# Mutating a minibinder against ribosomal protein S12

The target was 40S ribosomal protein S12.

Target sequence: MSDAGDAPAVDPPAEVEVAQEAPKGKMSVEDALQEVLKNALLHDGLARGLREAAKALDKRQAHLCVLVETCTEAEYIKLIVALCAEHNINLIKVGDAKVLGTWAGLCKIDREGNPRKIVGCSCVVVKDYGQESEGLNVLLEYFKNR

Starting binder sequence: NNEEKKEKKKKIIKLLEKILKKIKQGAPTSEILELILEVLDIRKENSEYWDDYIKEYFSEILDLFIKFIKKEKKKKNN

This is the structural model for those sequences.
């Protein structure tokens, strides 16, 4: 009898394939937003604050609008949402004004690279994306599939 | 004082009337928006004068402005 010890490995087990559709290595939408805002900030392409954002939206200078609903008066929200809808500007909502302020550069960076003296920001509009990025592609796909 | 309060409310109401007139006239959206933003700035600094009448009037004006910009979008998409 031969001693062929080479059994084909049966595994990879029918390893559960359920999570295969989760894209590994892809940026989250939140990470993509941070990258897009960083690149736009460096290119001087942000309108920061509700007044400047509303004006940029109305002038059709905007490609993306980021809005915090939790600390913004309802009348401003109604106005911003309507302007985005009528000018076909992508709108994404975030939950925390200080986080958005950090992403929009309304802070000081300490010696360790950490944000300090963060000013909360209720609305930011991207007028110019600046450098192309993976984050931009992720955001554009996100809006396409919504 | 009461006289100062009445004058500040009159200023807010005059701006609301001006916005309504500009909407009905079909003025540029940028012109109407600037007036709306001016009212919102005044509200922020003078919230004590923002009674139920002014709140409702402004809400109606926002609804009209939204309808107006929807109308302007349709013209551009054609």
């Amino acid at each position: 009898m031969s001693d062929a010890g080479d059994a084909p490995a049966v595994d990879p087990p029918a390893e559960v394939e359920v999570a295969q559709e989760a894209p590994k290595g892809k940026m989250s939408v939140e990470d993509a937003l941070q990258e897009v805002l960083k690149n736009a900030l460096l290119h001087d392409g942000l309108a920061r604050g509700l007044r400047e954002a509303a004006k940029a939206l109305d002038k059709r200078q905007a490609h993306l609008c980021v809005l915090v609903e939790t600390c913004t008066e309802a009348e401003y929200i109604k106005l911003i949402v309507a302007l985005c809808a009528e000018h076909n500007i992508n709108l994404i909502k975030v939950g925390d004004a200080k986080v958005l302020g950090t992403w929009a550069g309304l802070c000081k960076i300490d010696r360790e690279g950490n944000p300090r003296k963060i000013v909360g920001c209720s609305c930011v509009v991207v007028k110019d994306y600046g450098q192309e990025s993976e984050g931009l592609n992720v955001l554009l796909e996100y809006f396409k599939n919504r | 004082n009461n006289e100062e309060k009445k004058e500040k409310k009159k200023k807010i109401i005059k701006l609301l009337e001006k916005i309504l007139k500009k909407i009905k006239q079909g003025a540029p959206t940028s012109e109407i928006l600037e007036l709306i933003l001016e009212v919102l700035d005044i509200r922020k600094e003078n919230s004590e004068y923002w009674d139920d009448y002014i709140k409702e009037y402004f809400s109606e004006i926002l609804d009209l402005f939204i309808k107006f910009i929807k109308k302007e979008k349709k013209k551009k998409n054609n």

All structures here were predicted, and every binding outcome was computed from them rather than measured.

## 1. L62N+K73L

With L62N+K73L, predicted binding improved over the starting design. In binder helix 3, Leu62 had rested against the target's Glu75 and Lys78, whereas Asn62 hydrogen-bonded to Glu75, including its backbone. Binder Ser59 also gained a hydrogen bond to that glutamate. Further along, Lys73 had only grazed the target, while Leu73 settled against its Glu86 and His87. Either mutation could have helped, and the pair became the template.

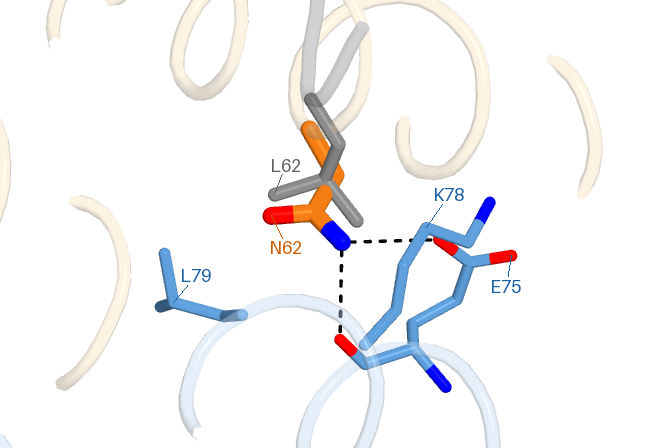
L62N with target Glu75, Lys78 and Leu79; close-ups show the old side chain in gray, the new one in orange and target residues in blue. Each close-up shows one of several predicted models, with close polar atoms joined by dashes; the description keeps to bonds found in a majority of the models.

## 2. S59N+N62W

S59N+N62W probably made a far worse binder than the template. Both positions gave up their hydrogen bonds to the target's Glu75. Trp62 lay across the target's Lys78, Leu79 and Ala82 instead, and binder Asp63 lost its salt bridge to Lys78. The added bulk apparently did not compensate for those polar contacts, and the pair was dropped.

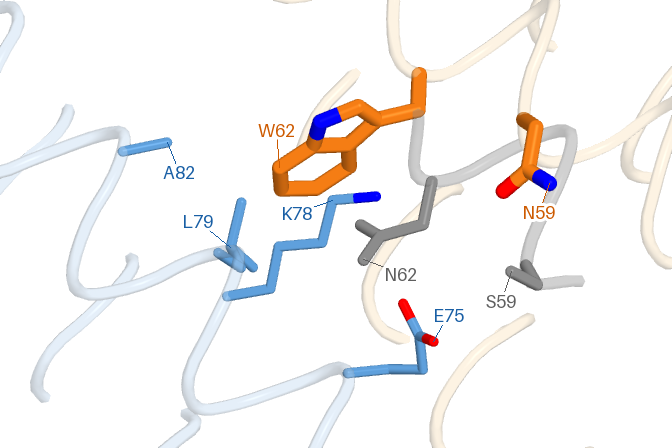
N62W and S59N with target Glu75, Lys78, Leu79 and Ala82.

## 3. D41R

With D41R, binding would probably have been compromised. Asp41, in binder helix 2, had formed a salt bridge with the target's Arg51, but Arg41 found no stable partner. Replacing an acid with a positive charge near another arginine likely explained the decline, and the template stayed as it was.

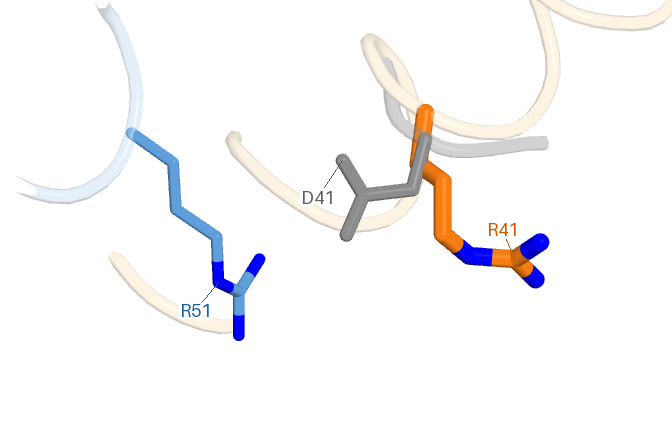
D41R with target Arg51.

## 4. L40V+K44M

L40V+K44M was a probable improvement against this target. In binder helix 2, Val40 kept the contact Leu40 had made with the target's Tyr76. Lys44 had made no lasting contact, and Met44 only brushed that tyrosine. These small differences did not explain the gain well, although removing a positive charge near the acid at binder position 41 or adding nonpolar surface could have mattered. Both mutations joined the template.

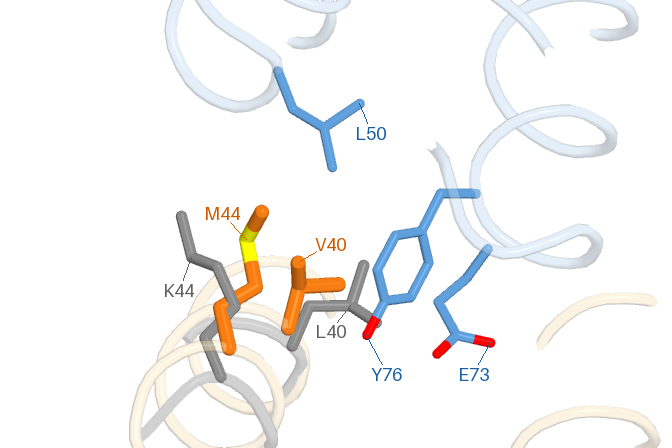
L40V and K44M with target Leu50, Glu73 and Tyr76.

## 5. L73F+K76E

For L73F+K76E, predicted binding was about the same as the template's. Near the end of binder helix 3, Phe73 kept the contact with the target's Glu86 but lost His87. Glu76 turned a like-charge encounter with the target's Arg60 into a salt bridge. The effects may have cancelled, or both may have been small. Neither mutation was kept.

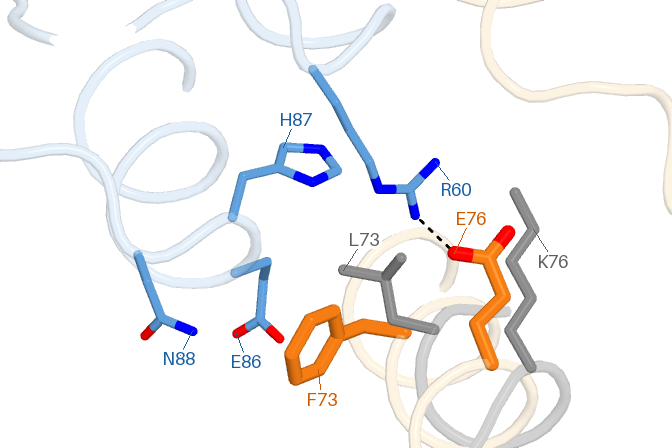
L73F and K76E with target Arg60, Glu86, His87 and Asn88.

## 6. L37E+R43F

L37E+R43F probably gave a much poorer binder. In binder helix 2, Leu37 had nestled against the target's Arg51, Ala54 and Lys55. Glu37 lost Ala54 but formed salt bridges to Arg51 and Lys55 and a hydrogen bond to the target's Tyr76. Meanwhile, binder Glu34 lost its own bridge to Arg51, and Phe43 gave up the one Arg43 had made with the target's Glu73. Burying a charge at 37 and removing one at 43 were both plausible costs. The design was discarded.

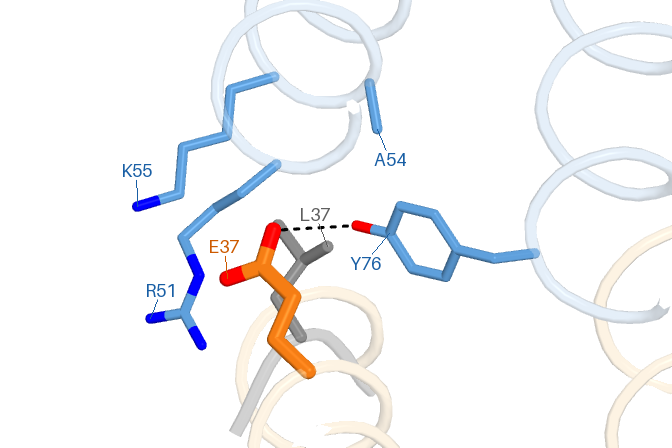
L37E with target Arg51, Ala54, Lys55 and Tyr76.

## 7. D41E

With D41E, binding would probably have been improved. Glu41 kept the salt bridge to the target's Arg51, while binder Val40 and Met44 gained contact with the target's Glu73, and binder Glu34 with its Lys55. The extra methylene may have let the bridge form with helix 2 better seated. This mutation was carried into the template.

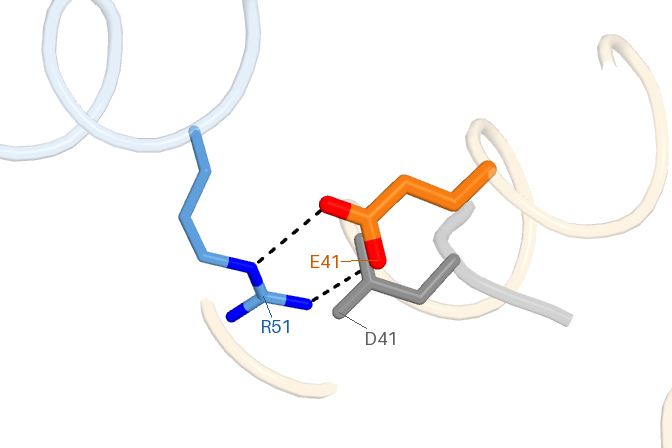
D41E with target Arg51.

## 8. L37I+I69R

L37I+I69R came out as a probable wash. Ile37 retained the target's Arg51, Ala54 and Tyr76 but lost Lys55. In binder helix 3, Arg69 kept the contact Ile69 had made with the target's Leu83 and added salt bridges to its Asp58 and Glu86. Binder Thr29 lost its hydrogen bond to Asp58, however, so contacts seemed to have been traded. The template was unchanged.

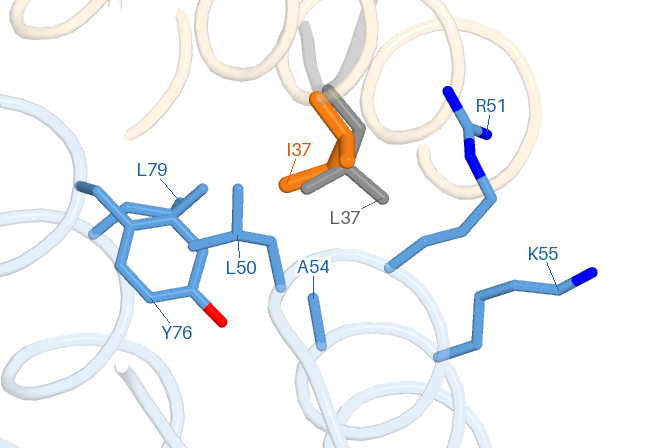
L37I with target Leu50, Arg51, Ala54, Lys55, Tyr76 and Leu79.

## 9. L33F

For L33F, predicted binding deteriorated sharply. Leu33, in binder helix 2, had fitted against the target's Ala54, Lys55 and Asp58. Phe33 reached further, to the target's Leu79 and Leu83, but both it and binder Glu34 lost their close fit against Lys55. The rigid ring may have been too large to let the helix sit properly, so Leu33 stayed.

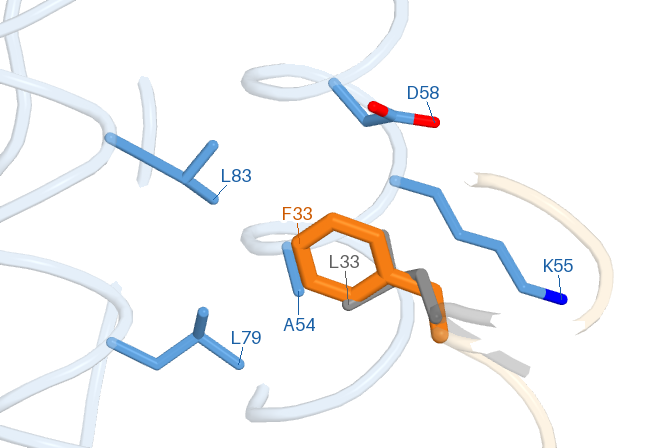
L33F with target Ala54, Lys55, Asp58, Leu79 and Leu83.

## 10. L37I+N62Y

L37I+N62Y probably produced a far weaker binder. The prediction could not place it reliably on the target, so there were no new contacts to interpret. Ile37 had been tolerated in design 8, which cast suspicion on Tyr62, a large ring replacing the asparagine that bonded to the target's Glu75. The pair was dropped.

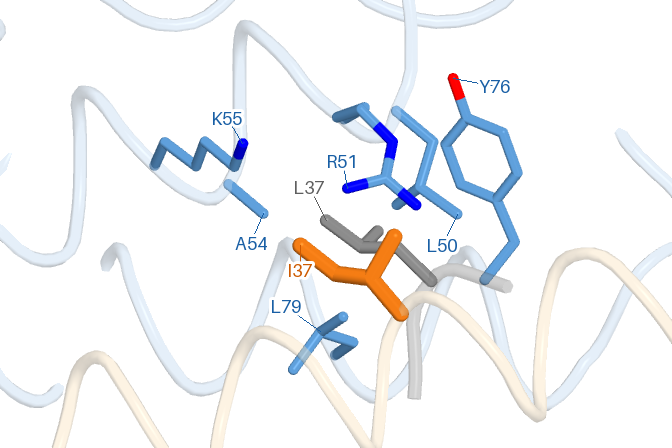
L37I with target Leu50, Arg51, Ala54, Lys55, Tyr76 and Leu79.

## 11. E41D+I66V

With E41D+I66V, binding would probably have been severely compromised. Asp41 still bridged to the target's Arg51, but binder Glu34, Leu37 and Val40 each lost some contact. In binder helix 3, Ile66 had touched the target's Lys78, Leu79 and Ala82, whereas Val66 reached only Ala82. Undoing design 7 likely explained part of the loss, and the shorter valine may have added to it. Neither mutation was kept.

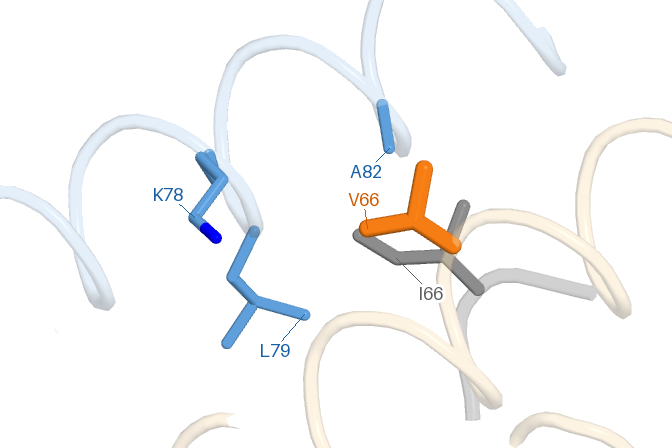
I66V with target Lys78, Leu79 and Ala82.

## 12. S59A+E60A

S59A+E60A was predicted to be a wash. Ala59 could not make the hydrogen bonds from Ser59 to the target's Glu75 and Lys78, and binder position 60 had no persistent contact before or after. The serine's bonds seemed dispensable, unless alanine's preference for helices offset their loss. The template stood.

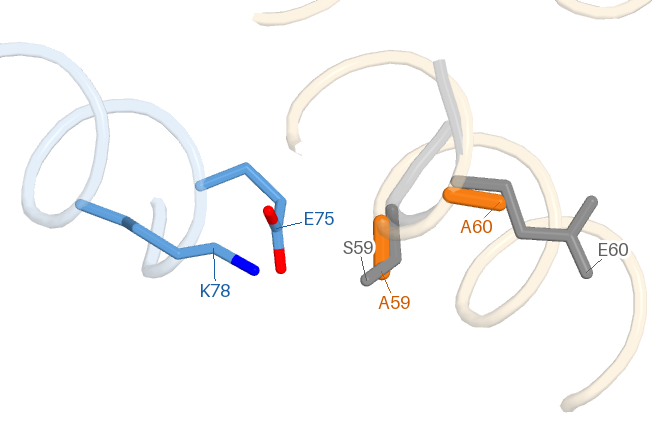
S59A and E60A with target Glu75 and Lys78.

## 13. L37M+K76E

For L37M+K76E, predicted binding remained essentially unchanged. Like isoleucine, Met37 held on to the target's Arg51, Ala54 and Tyr76 while losing Lys55. Glu76 again formed a salt bridge with the target's Arg60, which Lys76 had scarcely reached. That bridge was perhaps too exposed to be worth much, and neither mutation was adopted.

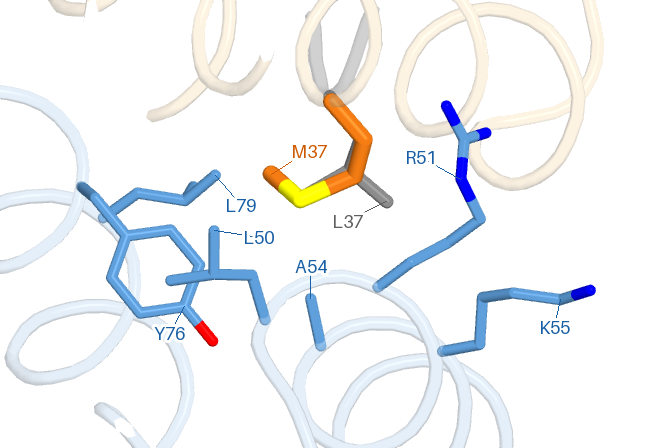
L37M with target Leu50, Arg51, Ala54, Lys55, Tyr76 and Leu79.

## 14. E34D+L37N

E34D+L37N probably made a much worse binder. The shorter Asp34 lost the salt bridges from Glu34 to the target's Arg51 and Lys55. Asn37 hydrogen-bonded to the target's Tyr76 but left Ala54 and Lys55, and binder Val40 and Met44 also lost contacts. As in design 6, a polar residue at 37 accompanied a large drop, but again it was not the only mutation. The design was set aside.

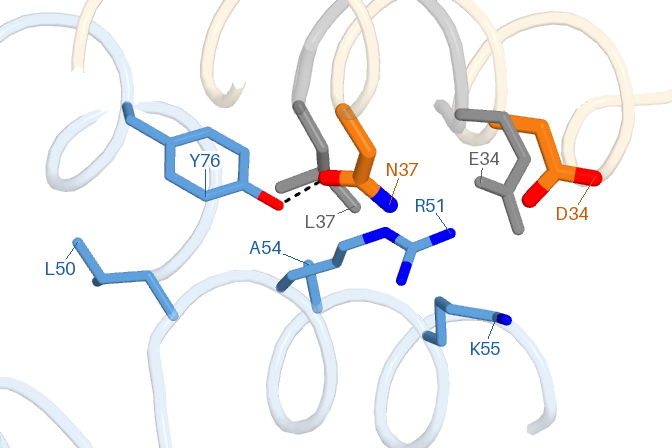
L37N and E34D with target Leu50, Arg51, Ala54, Lys55 and Tyr76.

## 15. L37I

With L37I alone, binding would probably have been about the same. Ile37 again kept the target's Arg51, Ala54 and Tyr76, so its lost contact with Lys55 appeared to matter little. This strengthened the case that N62Y had caused the collapse in design 10. The template kept Leu37.

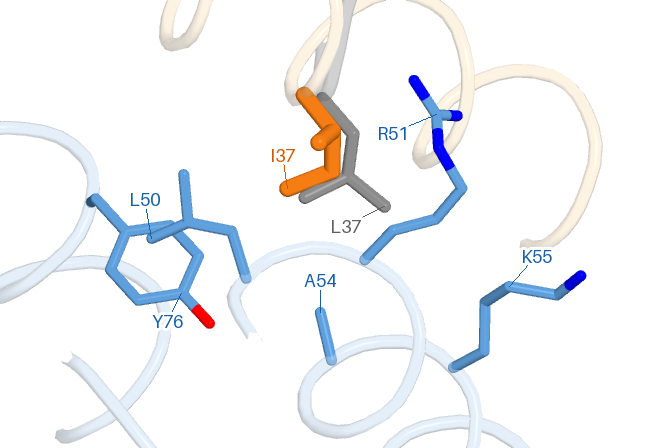
L37I with target Leu50, Arg51, Ala54, Lys55 and Tyr76.

## 16. I69R

I69R on its own was a probable wash. Arg69 stayed against the target's Leu83 and bridged to its Asp58 and Glu86, but binder Thr29 and Lys70 lost their respective contacts with those acids. The arginine seemed to take over partners that were already engaged, and it was not retained.

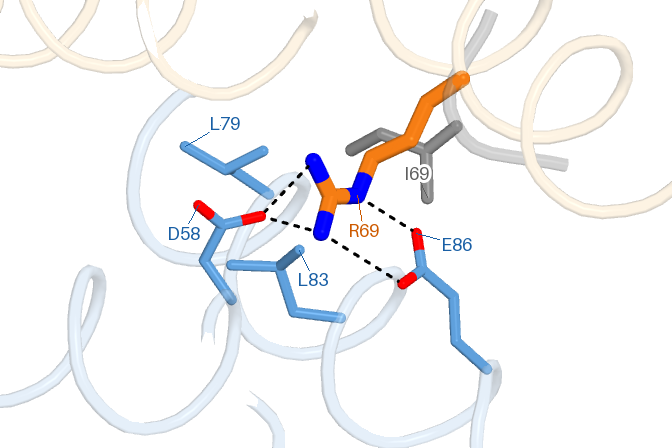
I69R with target Asp58, Leu79, Leu83 and Glu86.

## 17. Y53E

For Y53E, predicted binding stayed about level with the template's. Neither tyrosine nor glutamate at this position in binder helix 3 made a sustained contact with the target, which likely explained the indifference. Binder Met44 picked up the target's Cys71 without evident benefit. Tyr53 stayed.

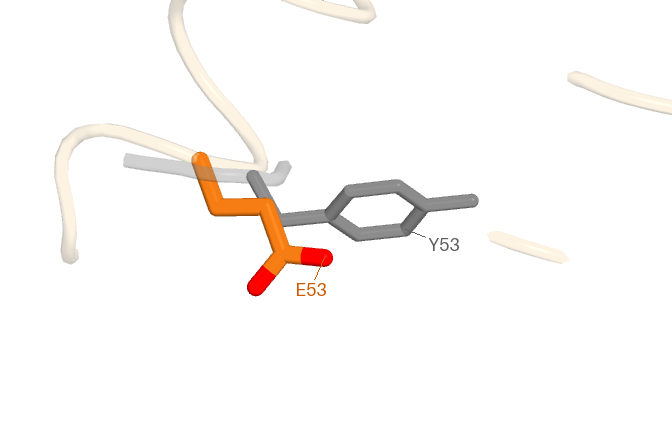
Y53E, with no target residue close enough to be drawn.

## 18. N62A

N62A probably made a worse binder. Ala62 still touched the target's Glu75 but could not reproduce the asparagine's hydrogen bonds, and binder Ser59 lost its bond to Glu75 as well. Since even a small replacement hurt, Asn62 appeared to offer useful polar contacts as well as a suitable size. It stayed in the template.

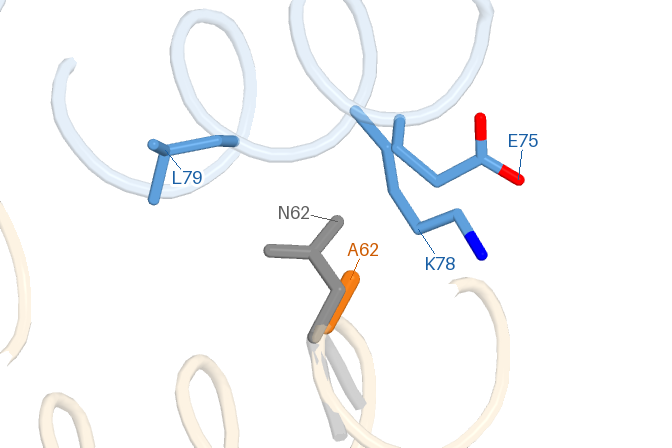
N62A with target Glu75, Lys78 and Leu79.

## The overall result and what the target favored

The best was design 7, carrying L40V+D41E+K44M+L62N+K73L. It was predicted to bind far better than the starting design, with a confidently modelled interface.

Final binder sequence: NNEEKKEKKKKIIKLLEKILKKIKQGAPTSEILELILEVVEIRMENSEYWDDYIKEYFSEINDLFIKFIKKELKKKNN

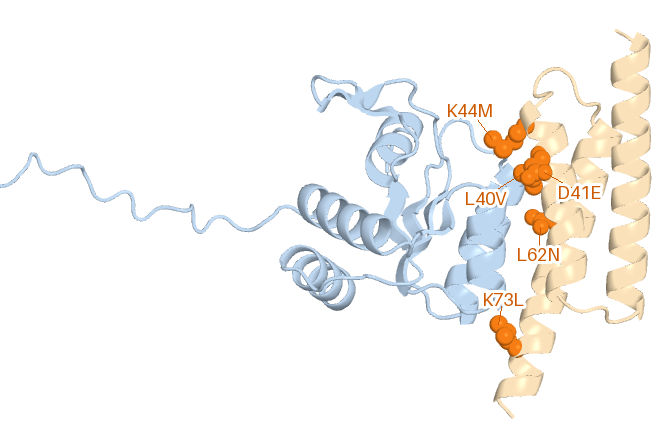
The whole final complex, with the target in pale blue, the binder in pale orange and side chains that differ from the start as orange spheres.

On binder helix 2, the predictions favored medium-sized nonpolar residues flanked by long acids. Leucine suited position 33, against the target's Ala54, and position 37 accepted leucine, isoleucine or methionine between the target's Arg51, Ala54 and Tyr76. Facing the target's Arg51, glutamate at 41 beat aspartate, which beat arginine. Binder Glu34 bridged to the target's Arg51 and Lys55, and Arg43 to its Glu73, though neither was mutated alone. Val40 and Met44, adopted together, covered the neighboring target surface around Leu50, Glu73 and Tyr76.

On binder helix 3, the predictions favored a compact hydrogen-bonding residue, asparagine, at 62 opposite the target's Glu75. Beyond it, the best design used nonpolar side chains: Phe65 and Ile66 against the target's Leu79, and Leu73 against its Glu86 and His87.

The clearest things to avoid were phenylalanine at binder position 33, a positive charge at 41 and alanine at 62. Large rings at 62, polar residues at 37 and shorter side chains at 34 or 66 also accompanied steep predicted losses, though only in paired mutations. New salt bridges from binder positions 69 and 76 brought no evident gain, so the predictions favored preserving the central fit over adding more charge pairs.